Designing a minibinder against a DUF4468 domain-containing protein

The target was a DUF4468 domain-containing protein from the Chryseobacterium group.

Target sequence: MKKLLFGLFIFIFSVSFAQDKLSYSLIVKVDSLTKKEVLFDRVSNRMASLYGSNFKYEKDVIISDRNQGIIKLKFSKPYHKGDAFSNVAGDIFFTMTFLFKDGKSKIDLSDFEHVGNASMGVILNTEDYPYSNYKMFKGTMNKNWKNLRAYLDESKDSLLDLGESIVKKPGEAENNNW

Starting binder sequence: MDEEFKQFLRKMRSEVEGMYDKISGGGLDEVEDDEDFDPEDALEELEDIEEDLIDEDSEEVQELLEAIEKLMEALEQ

The two are predicted to dock like this:
């Protein structure tokens, strides 16, 4: 593992001041003899199962590059109220990214965005609502934001577990010693 | 205040007035069709909105505040 020089630390520090987007990640370890191309093929063959019957390759697959070891998928999820007036009812959009190396995969959930009757927008990794587009409703939107963040924090593990399951399960051809 | 934001305030006022009409005219039967409705949560949400708006002078905000106060009174009964 190689760390970059002082320039990277300055860049990381600058990004922190620019309010980072919300993301979650998981490293999935498998047998060290399993090649990254095998892990790619597992996910590529199974990723439609993450959508049930609604998978559409051209809409849902942003990146699929076996040579670089990356699959990037777009998802949407209904966000139905924790508020009495359903002002923030709508949808959450996000991406699930798989990176592959021999014996492991990294799964990222990122690019979260909320669209609703009162859209909260791109979801930043902040405690408080970061935007001003609802003018005087800062307190109300701040409470809505905290509820959205809590919902995502509660939901992230099940989403990552789905990704983990399709990385870990061997394909039938993989285990057929001949 | 731009016209798009005024329309947002009028929509919110319409929703608040609609709930008041359900409670005062149809009683709990209209509200209980929404099984997730909780008067205590509604009161808290309305108080948060009122706190945000209390110092605003515009006619659209004042009309919304009046609707909110009426609904809060009905919910407290």
């Amino acid at each position: 593992m190689k760390k970059l020089l002082f320039g990277l630390f300055i860049f990381i520090f600058s990004v922190s001041f620019a309010q980072d987007k919300l993301s979650y990640s998981l490293i999935v370890k498998v047998d060290s003899l399993t090649k990254k191309e095998v892990l790619f093929d597992r996910v590529s063959n199974r990723m439609a199962s993450l959508y049930g019957s609604n998978f559409k390759y051209e809409k849902d697959v942003i990146i699929s590059d076996r040579n670089q070891g990356i699959i990037k998928l777009k998802f949407s999820k209904p966000y139905h109220k924790g508020d009495a007036f359903s002002n923030v009812a709508g949808d959450i959009f996000f991406t699930m990214t798989f990176l592959f190396k021999d014996g492991k995969s990294k799964i990222d959930l990122s690019d979260f965005e909320h669209v609703g009757n009162a859209s909260m927008g791109v979801i930043l990794n902040t405690e408080d609502y970061p935007y001003s587009n609802y003018k005087m409703f800062k307190g109300t939107m701040n409470k809505n934001w905290k509820n959205l963040r809590a919902y995502l924090d509660e939901s992230k593990d099940s989403l990552l577990d789905l990704g983990e399951s399709i990385v870990k399960k061997p394909g039938e051809a993989e285990n057929n010693n001949w | 205040m731009d016209e798009e934001f005024k329309q947002f305030l009028r929509k919110m006022r319409s929703e608040v007035e609609g709930m008041y009409d359900k409670i005062s005219g149809g009683g709990l039967d209209e509200v209980e069709d929404d099984e997730d409705f909780d008067p205590e949560d509604a009161l808290e949400e309305l108080e948060d909105i009122e706190e945000d708006l209390i110092d605003e002078d515009s006619e659209e905000v004042q009309e919304l505040l009046e609707a909110i106060e009426k609904l809060m009174e009905a919910l407290e009964q």

All structures and outcomes here were computed, with each design judged at its predicted interface rather than measured.

Step 1. Incorporating L9V+M19N+E56W was predicted to reduce affinity relative to the baseline, the best design so far. In the starting binder, L9 and M19 of helix 1 had rested on target F137 and F85, and loop residue E56 on target M136. The variant could not be placed reliably on the target. Less hydrophobic cover for the phenylalanines may have hurt, but no single mutation could be blamed.

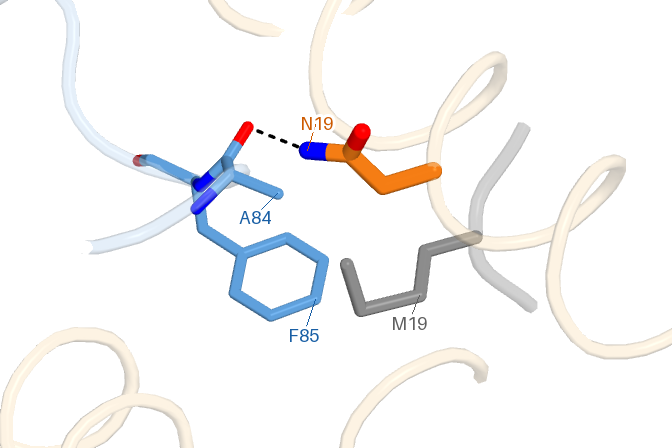
Binder M19N near target A84 and F85, with the old side chain gray, the new one orange and target residues blue. Dashes in these pictures mark polar contacts in a single prediction; the text goes by what most predictions agree on, which may be fewer bonds.

Step 2. The L46F variant was compared with the baseline, and its predicted binding was far worse. Leucine 46, in helix 3, had packed against target F85, and with phenylalanine there the model found no convincing complex. Both side chains are hydrophobic, so the problem was probably shape: a broad, rigid ring may not fit where a leucine does.

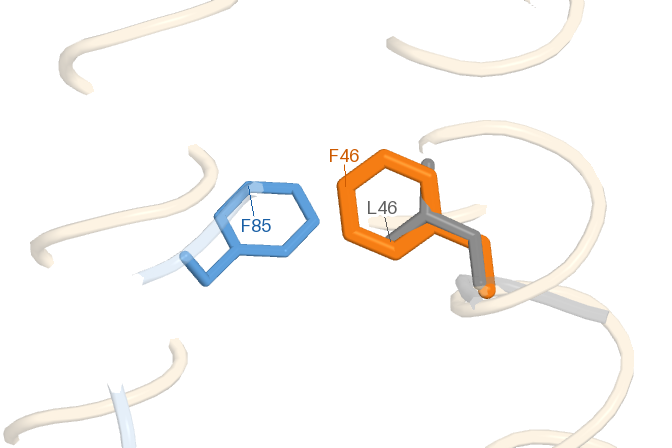
Binder L46F beside target F85, overlaid on the baseline pose.

Step 3. The binder bearing E45T was predicted to engage the target far less tightly than the baseline. E45, in helix 3, had touched target D83 and F85 and hydrogen-bonded to the backbone of A84, despite sharing D83's negative charge. Removing that repulsion might sound helpful, yet the binding pose became uncertain. Threonine lacks the carboxylate and favors helices less, and either could have mattered.

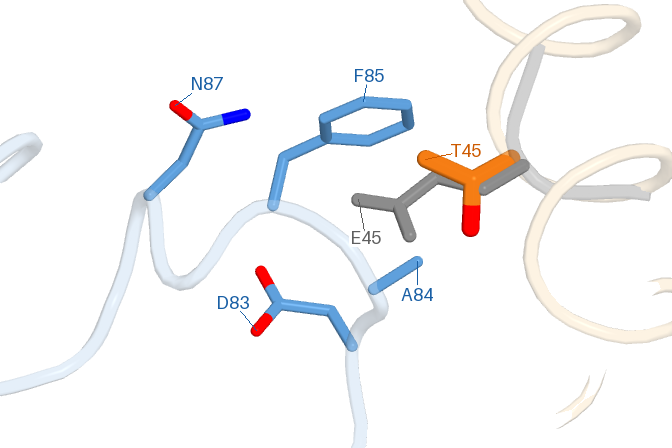
Binder E45T near target D83, A84, F85 and N87, overlaid on the baseline pose.

Step 4. Predicted binding after E15K+A42M+E45D was stronger, and this variant became the baseline. Binder E15 and A42 had only grazed the target. Now K15, in helix 1, lay against target F85 and N87 and hydrogen-bonded to N87, while M42, in helix 3, packed on F85. D45 gave up the F85 contact and A84 hydrogen bond but formed a salt bridge with target K143. Binder M12 also reached F85 and S86, and V16 reached F85. Fuller enclosure of that ring plausibly helped, although the credit belonged to the mutations as a group.

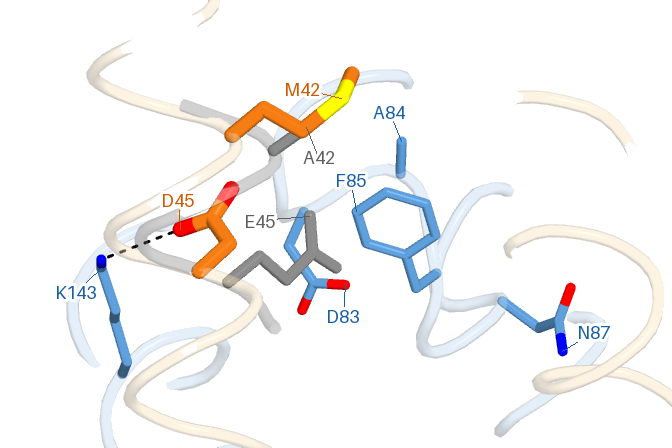
Binder E45D and A42M with target D83, A84, F85, N87 and K143.

Step 5. Incorporating E44D+D48I+I49H was predicted to reduce affinity sharply. In helix 3, E44 and D48 had formed salt bridges with target K143, and I49 had packed on target F85 and T140. No dependable pose emerged. The mutations shortened one acid, removed another and put a polar ring at a hydrophobic contact, leaving several possible causes.

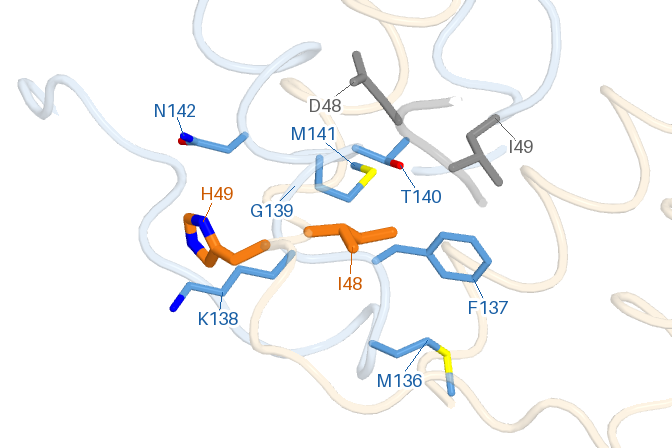
Binder I49H and D48I near target M136 through N142, overlaid on the baseline pose.

Step 6. The F8M variant was judged a worse binder than the baseline in the prediction. F8, in helix 1, had packed on target A118, Y134 and F137. Methionine kept the aromatic partners but lost A118, and nearby binder F5 came away from target Y134 and K135. A rigid ring apparently filled this site, and supported its neighbor, better than a flexible chain.

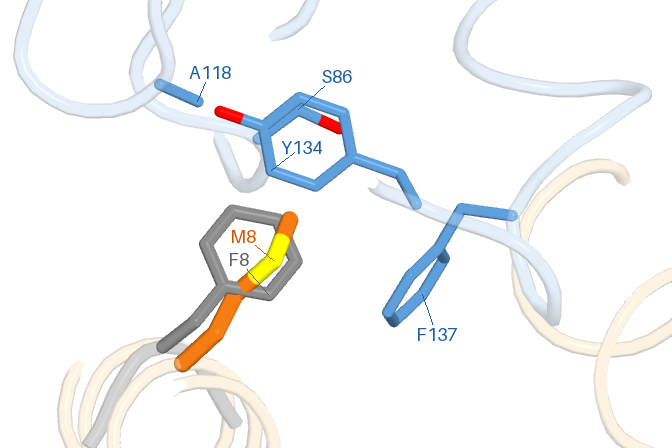
Binder F8M among target S86, A118, Y134 and F137.

Step 7. The binder bearing D2Y+M42W+E56M was expected to hold the target much less tightly. In the baseline, binder D2 had made a salt bridge with target K135, M42 had rested on F85, and E56 on M136. The variant's placement was too uncertain to show new contacts. Losing the charge pair or crowding F85 with tryptophan could each have contributed.

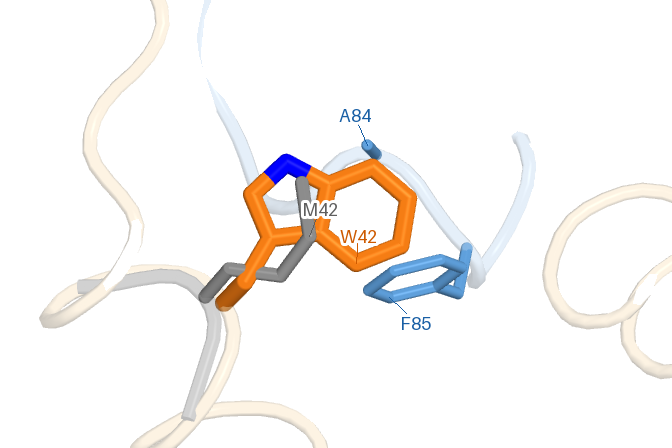
Binder M42W near target A84 and F85, overlaid on the baseline pose.

Step 8. Computed binding after E44V was about the same, so the baseline stood. The salt bridge from binder E44 to target K143 disappeared, and valine hardly reached the lysine. Binder D45 and D48 were also partners of K143, which may have made this acid dispensable.

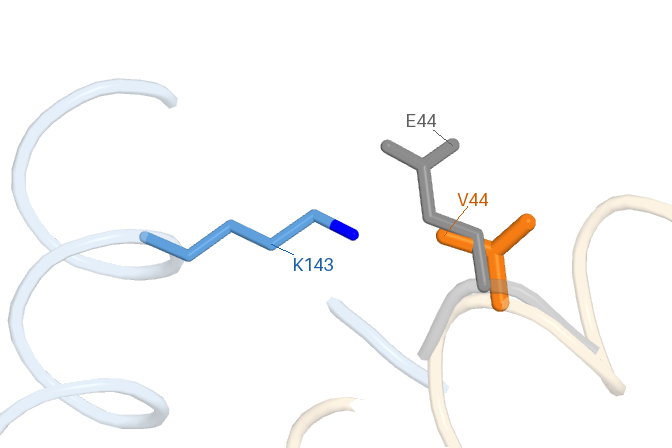
Binder E44V beside target K143.

Step 9. Incorporating D48L+D52Q+L71R was predicted to lower affinity greatly. Binder D48 had paired with target K143, and L71, in helix 4, had packed on F85. D52, in helix 3, had lain against target M136, F137 and G139, hydrogen-bonding to the backbone of G139 and T140 and to the T140 side chain. The model gave no trustworthy pose, and the effects of removing the acids could not be separated from that of adding a charge near F85.

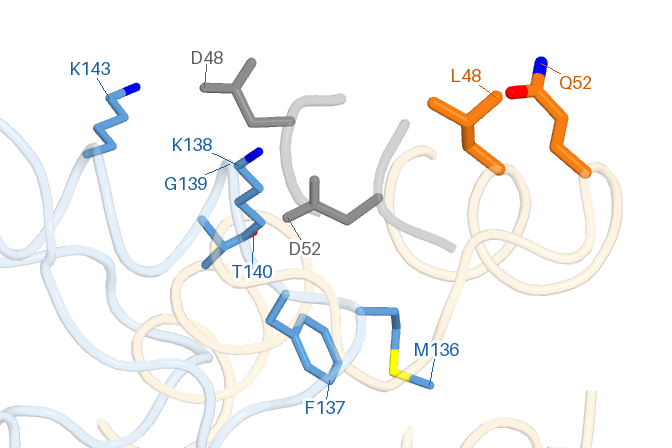
Binder D52Q and D48L near target M136 through T140 and K143, overlaid on the baseline pose.

Step 10. The D2A variant was set against the baseline, and its modelled binding was far worse. Alanine, near the start of helix 1, made no lasting contact with the target, whereas aspartate had paired with target K135. Unlike K143, this lysine had no other acidic partner, which may explain why the loss cost so much more than in step 8.

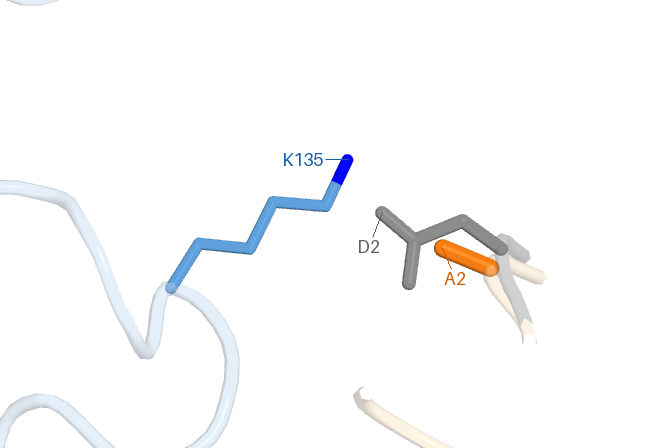
Binder D2A near target K135.

Step 11. The binder bearing L53A was predicted to engage the target about as tightly as the baseline, and the mutation was not kept. L53, in helix 3, had packed on target M136 and F137; alanine retained only F137. Binder I49 gained contact with that ring as M12 lost it, suggesting that the surrounding residues could adjust to a smaller side chain.

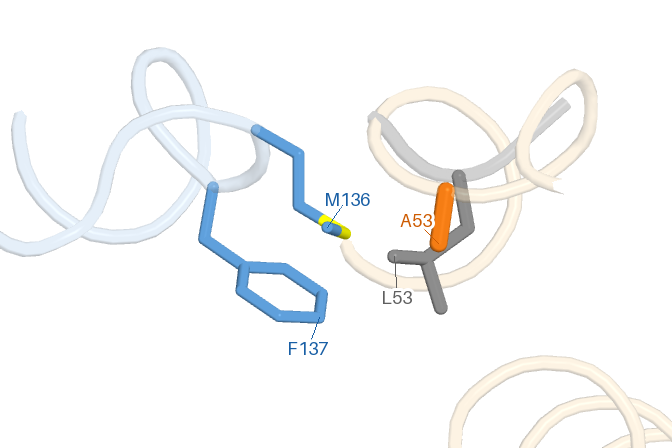
Binder L53A against target M136 and F137.

Step 12. Predicted binding after D48S was weaker. The binder's serine formed hydrogen bonds with target T140, one involving backbone, but the salt bridge to K143 was gone. These neutral bonds apparently did not repay the lost charge pair. Read with step 8, this suggested that acids facing the same lysine need not be equally valuable.

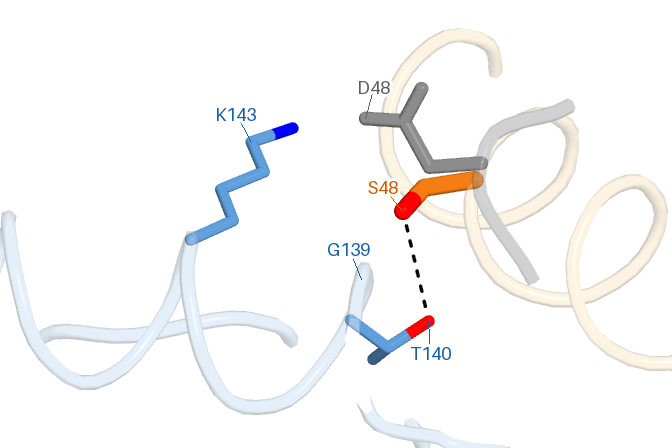
Binder D48S near target G139, T140 and K143.

Step 13. Incorporating K15Y was expected to cut affinity steeply. Binder K15 had packed on target F85 and N87 while hydrogen-bonding to N87, and the tyrosine variant had no well-supported pose. Lysine offers a slender, flexible stem with a charged tip, a combination that a stiff ring probably could not reproduce here.

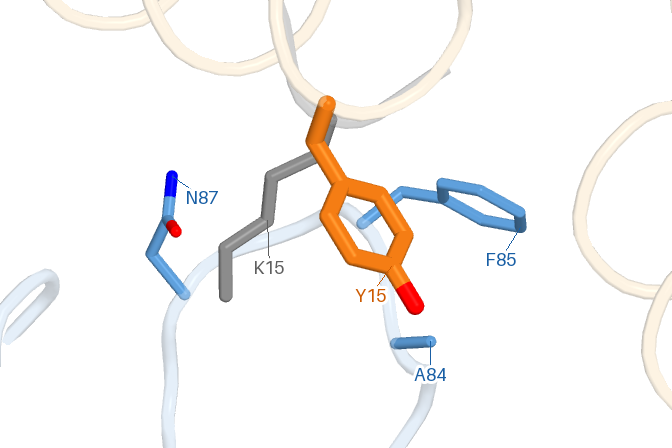
Binder K15Y near target A84, F85 and N87, overlaid on the baseline pose.

Step 14. The D52L variant was judged far worse than the baseline in predicted binding. Binder D52 had hydrogen-bonded to target G139 and T140 at the start of a target helix, where exposed backbone NH groups typically welcome a carboxylate. Leucine is similar in size but cannot accept those bonds, a likely reason why the complex could no longer be modelled with confidence.

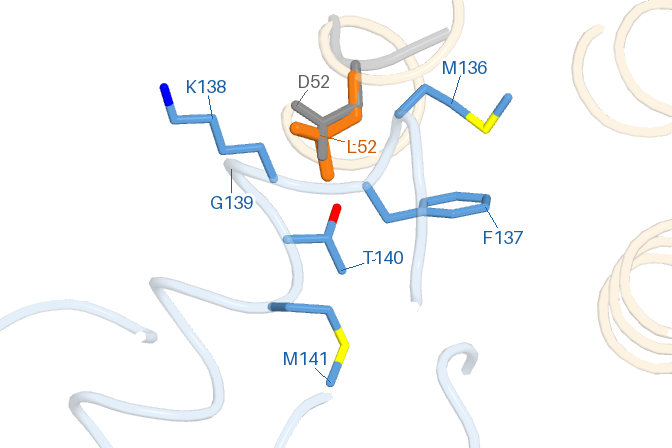
Binder D52L near target M136 through M141, overlaid on the baseline pose.

Step 15. The binder bearing L9K was predicted to engage the target far more tightly, and it became the baseline. K9, in helix 1, packed on target F137 as leucine had, presumably through its hydrocarbon stem. Elsewhere, binder E4 gained hydrogen bonds to target N133 and Y134 and packed on Y134, while M12 lost target S86. A small resettling of helix 1 may have been responsible; the contact at position 9 did not itself explain the gain.

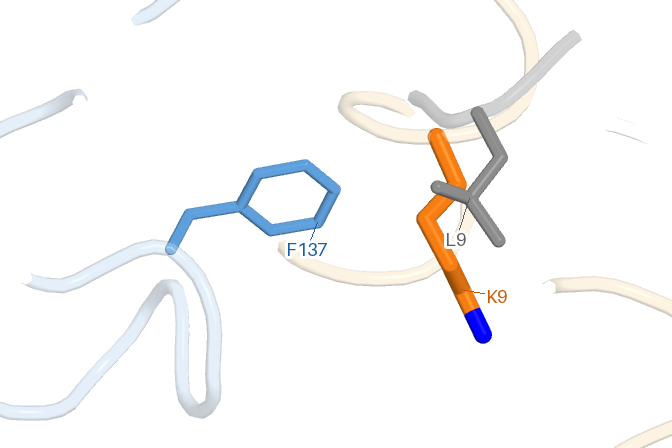
Binder L9K against target F137.

Step 16. Modelled binding after F5N was much weaker. F5, in helix 1, had spanned target Y134, K135, M136 and F137. Asparagine packed only on Y134 and added a hydrogen bond to the K135 backbone, while binder I49 lost its contact with F137. The polar bond seemed a poor exchange for the ring's broad hydrophobic coverage.

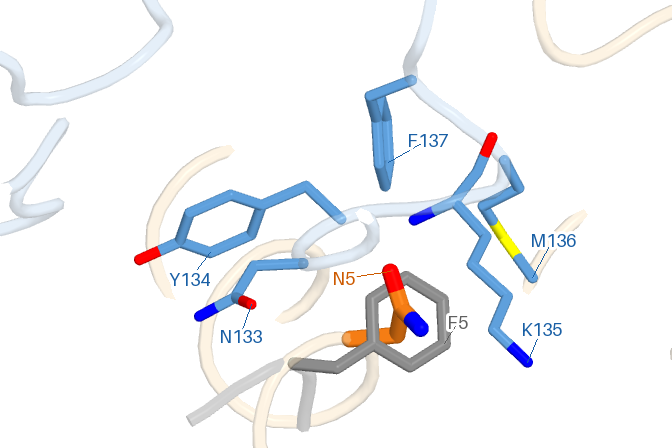
Binder F5N beside target N133 through F137.

Step 17. Incorporating F5N+F8M+V31A was predicted to reduce affinity greatly. Binder N5 was left with a hydrogen bond to the target M136 backbone, and M8 lacked F8's contacts with target A118 and M141. Position 31, in helix 2, stayed off the interface. Binder E4, K9 and M12 picked up contacts, but the D2 salt bridge, the E4 bond to Y134 and the packing of I49 on F137 were lost. The result agreed with steps 6 and 16, where each phenylalanine had been replaced alone.

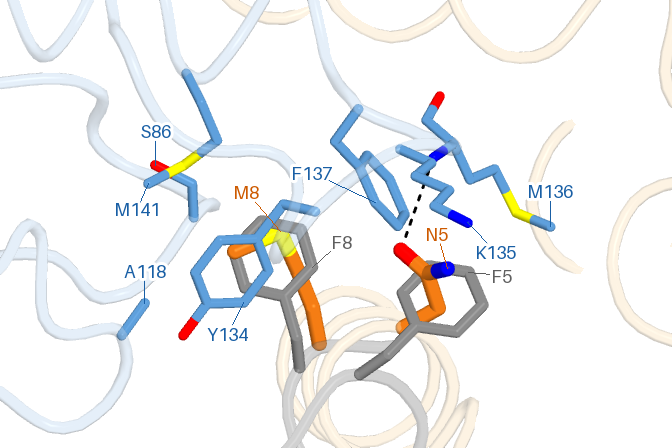
Binder F8M and F5N among target S86, A118, Y134 through F137 and M141.

The best design was the one from step 15, carrying L9K+E15K+A42M+E45D. Its interface was modelled with confidence, and its predicted binding was far better than the starting binder's.

Final binder sequence: MDEEFKQFKRKMRSKVEGMYDKISGGGLDEVEDDEDFDPEDMLEDLEDIEEDLIDEDSEEVQELLEAIEKLMEALEQ

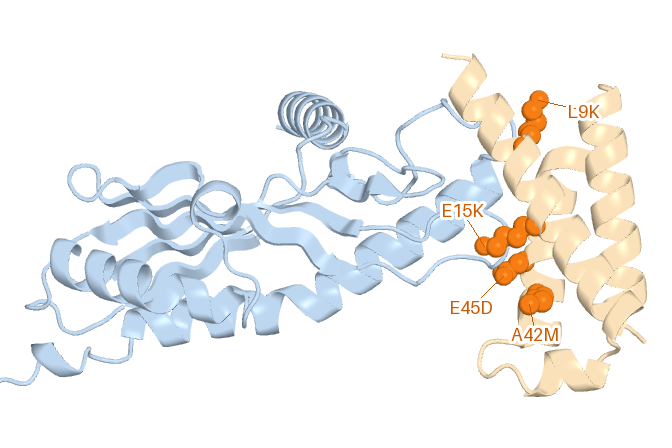
The final complex, with the target pale blue, the binder pale orange and side chains that differ from the start shown as orange spheres.

The predictions favored a binder that enclosed the target's F85 and F137. On the F137 side, which included target Y134 and M136, they preferred phenylalanine at binder positions 5 and 8 and lysine over leucine at 9, while position 53 tolerated alanine. Around F85 they favored nonaromatic side chains, particularly L46 and the stem of K15, whose tip could hydrogen-bond to target N87. Binder M12, V16, M42, I49 and L71 completed that surface, though none was tested alone.

They also favored well-placed acids: binder D52 at target G139 and T140, D2 at K135, D48 at K143, and an acid at 45, where the final aspartate reached both K143 and the A84 backbone. Binder E4 added hydrogen bonds to target N133 and Y134, whereas E44 appeared optional. The changes to avoid, by these predictions, were adding rings at binder positions 15 or 46, removing them at 5 or 8, and neutralizing positions 2, 45, 48 or 52.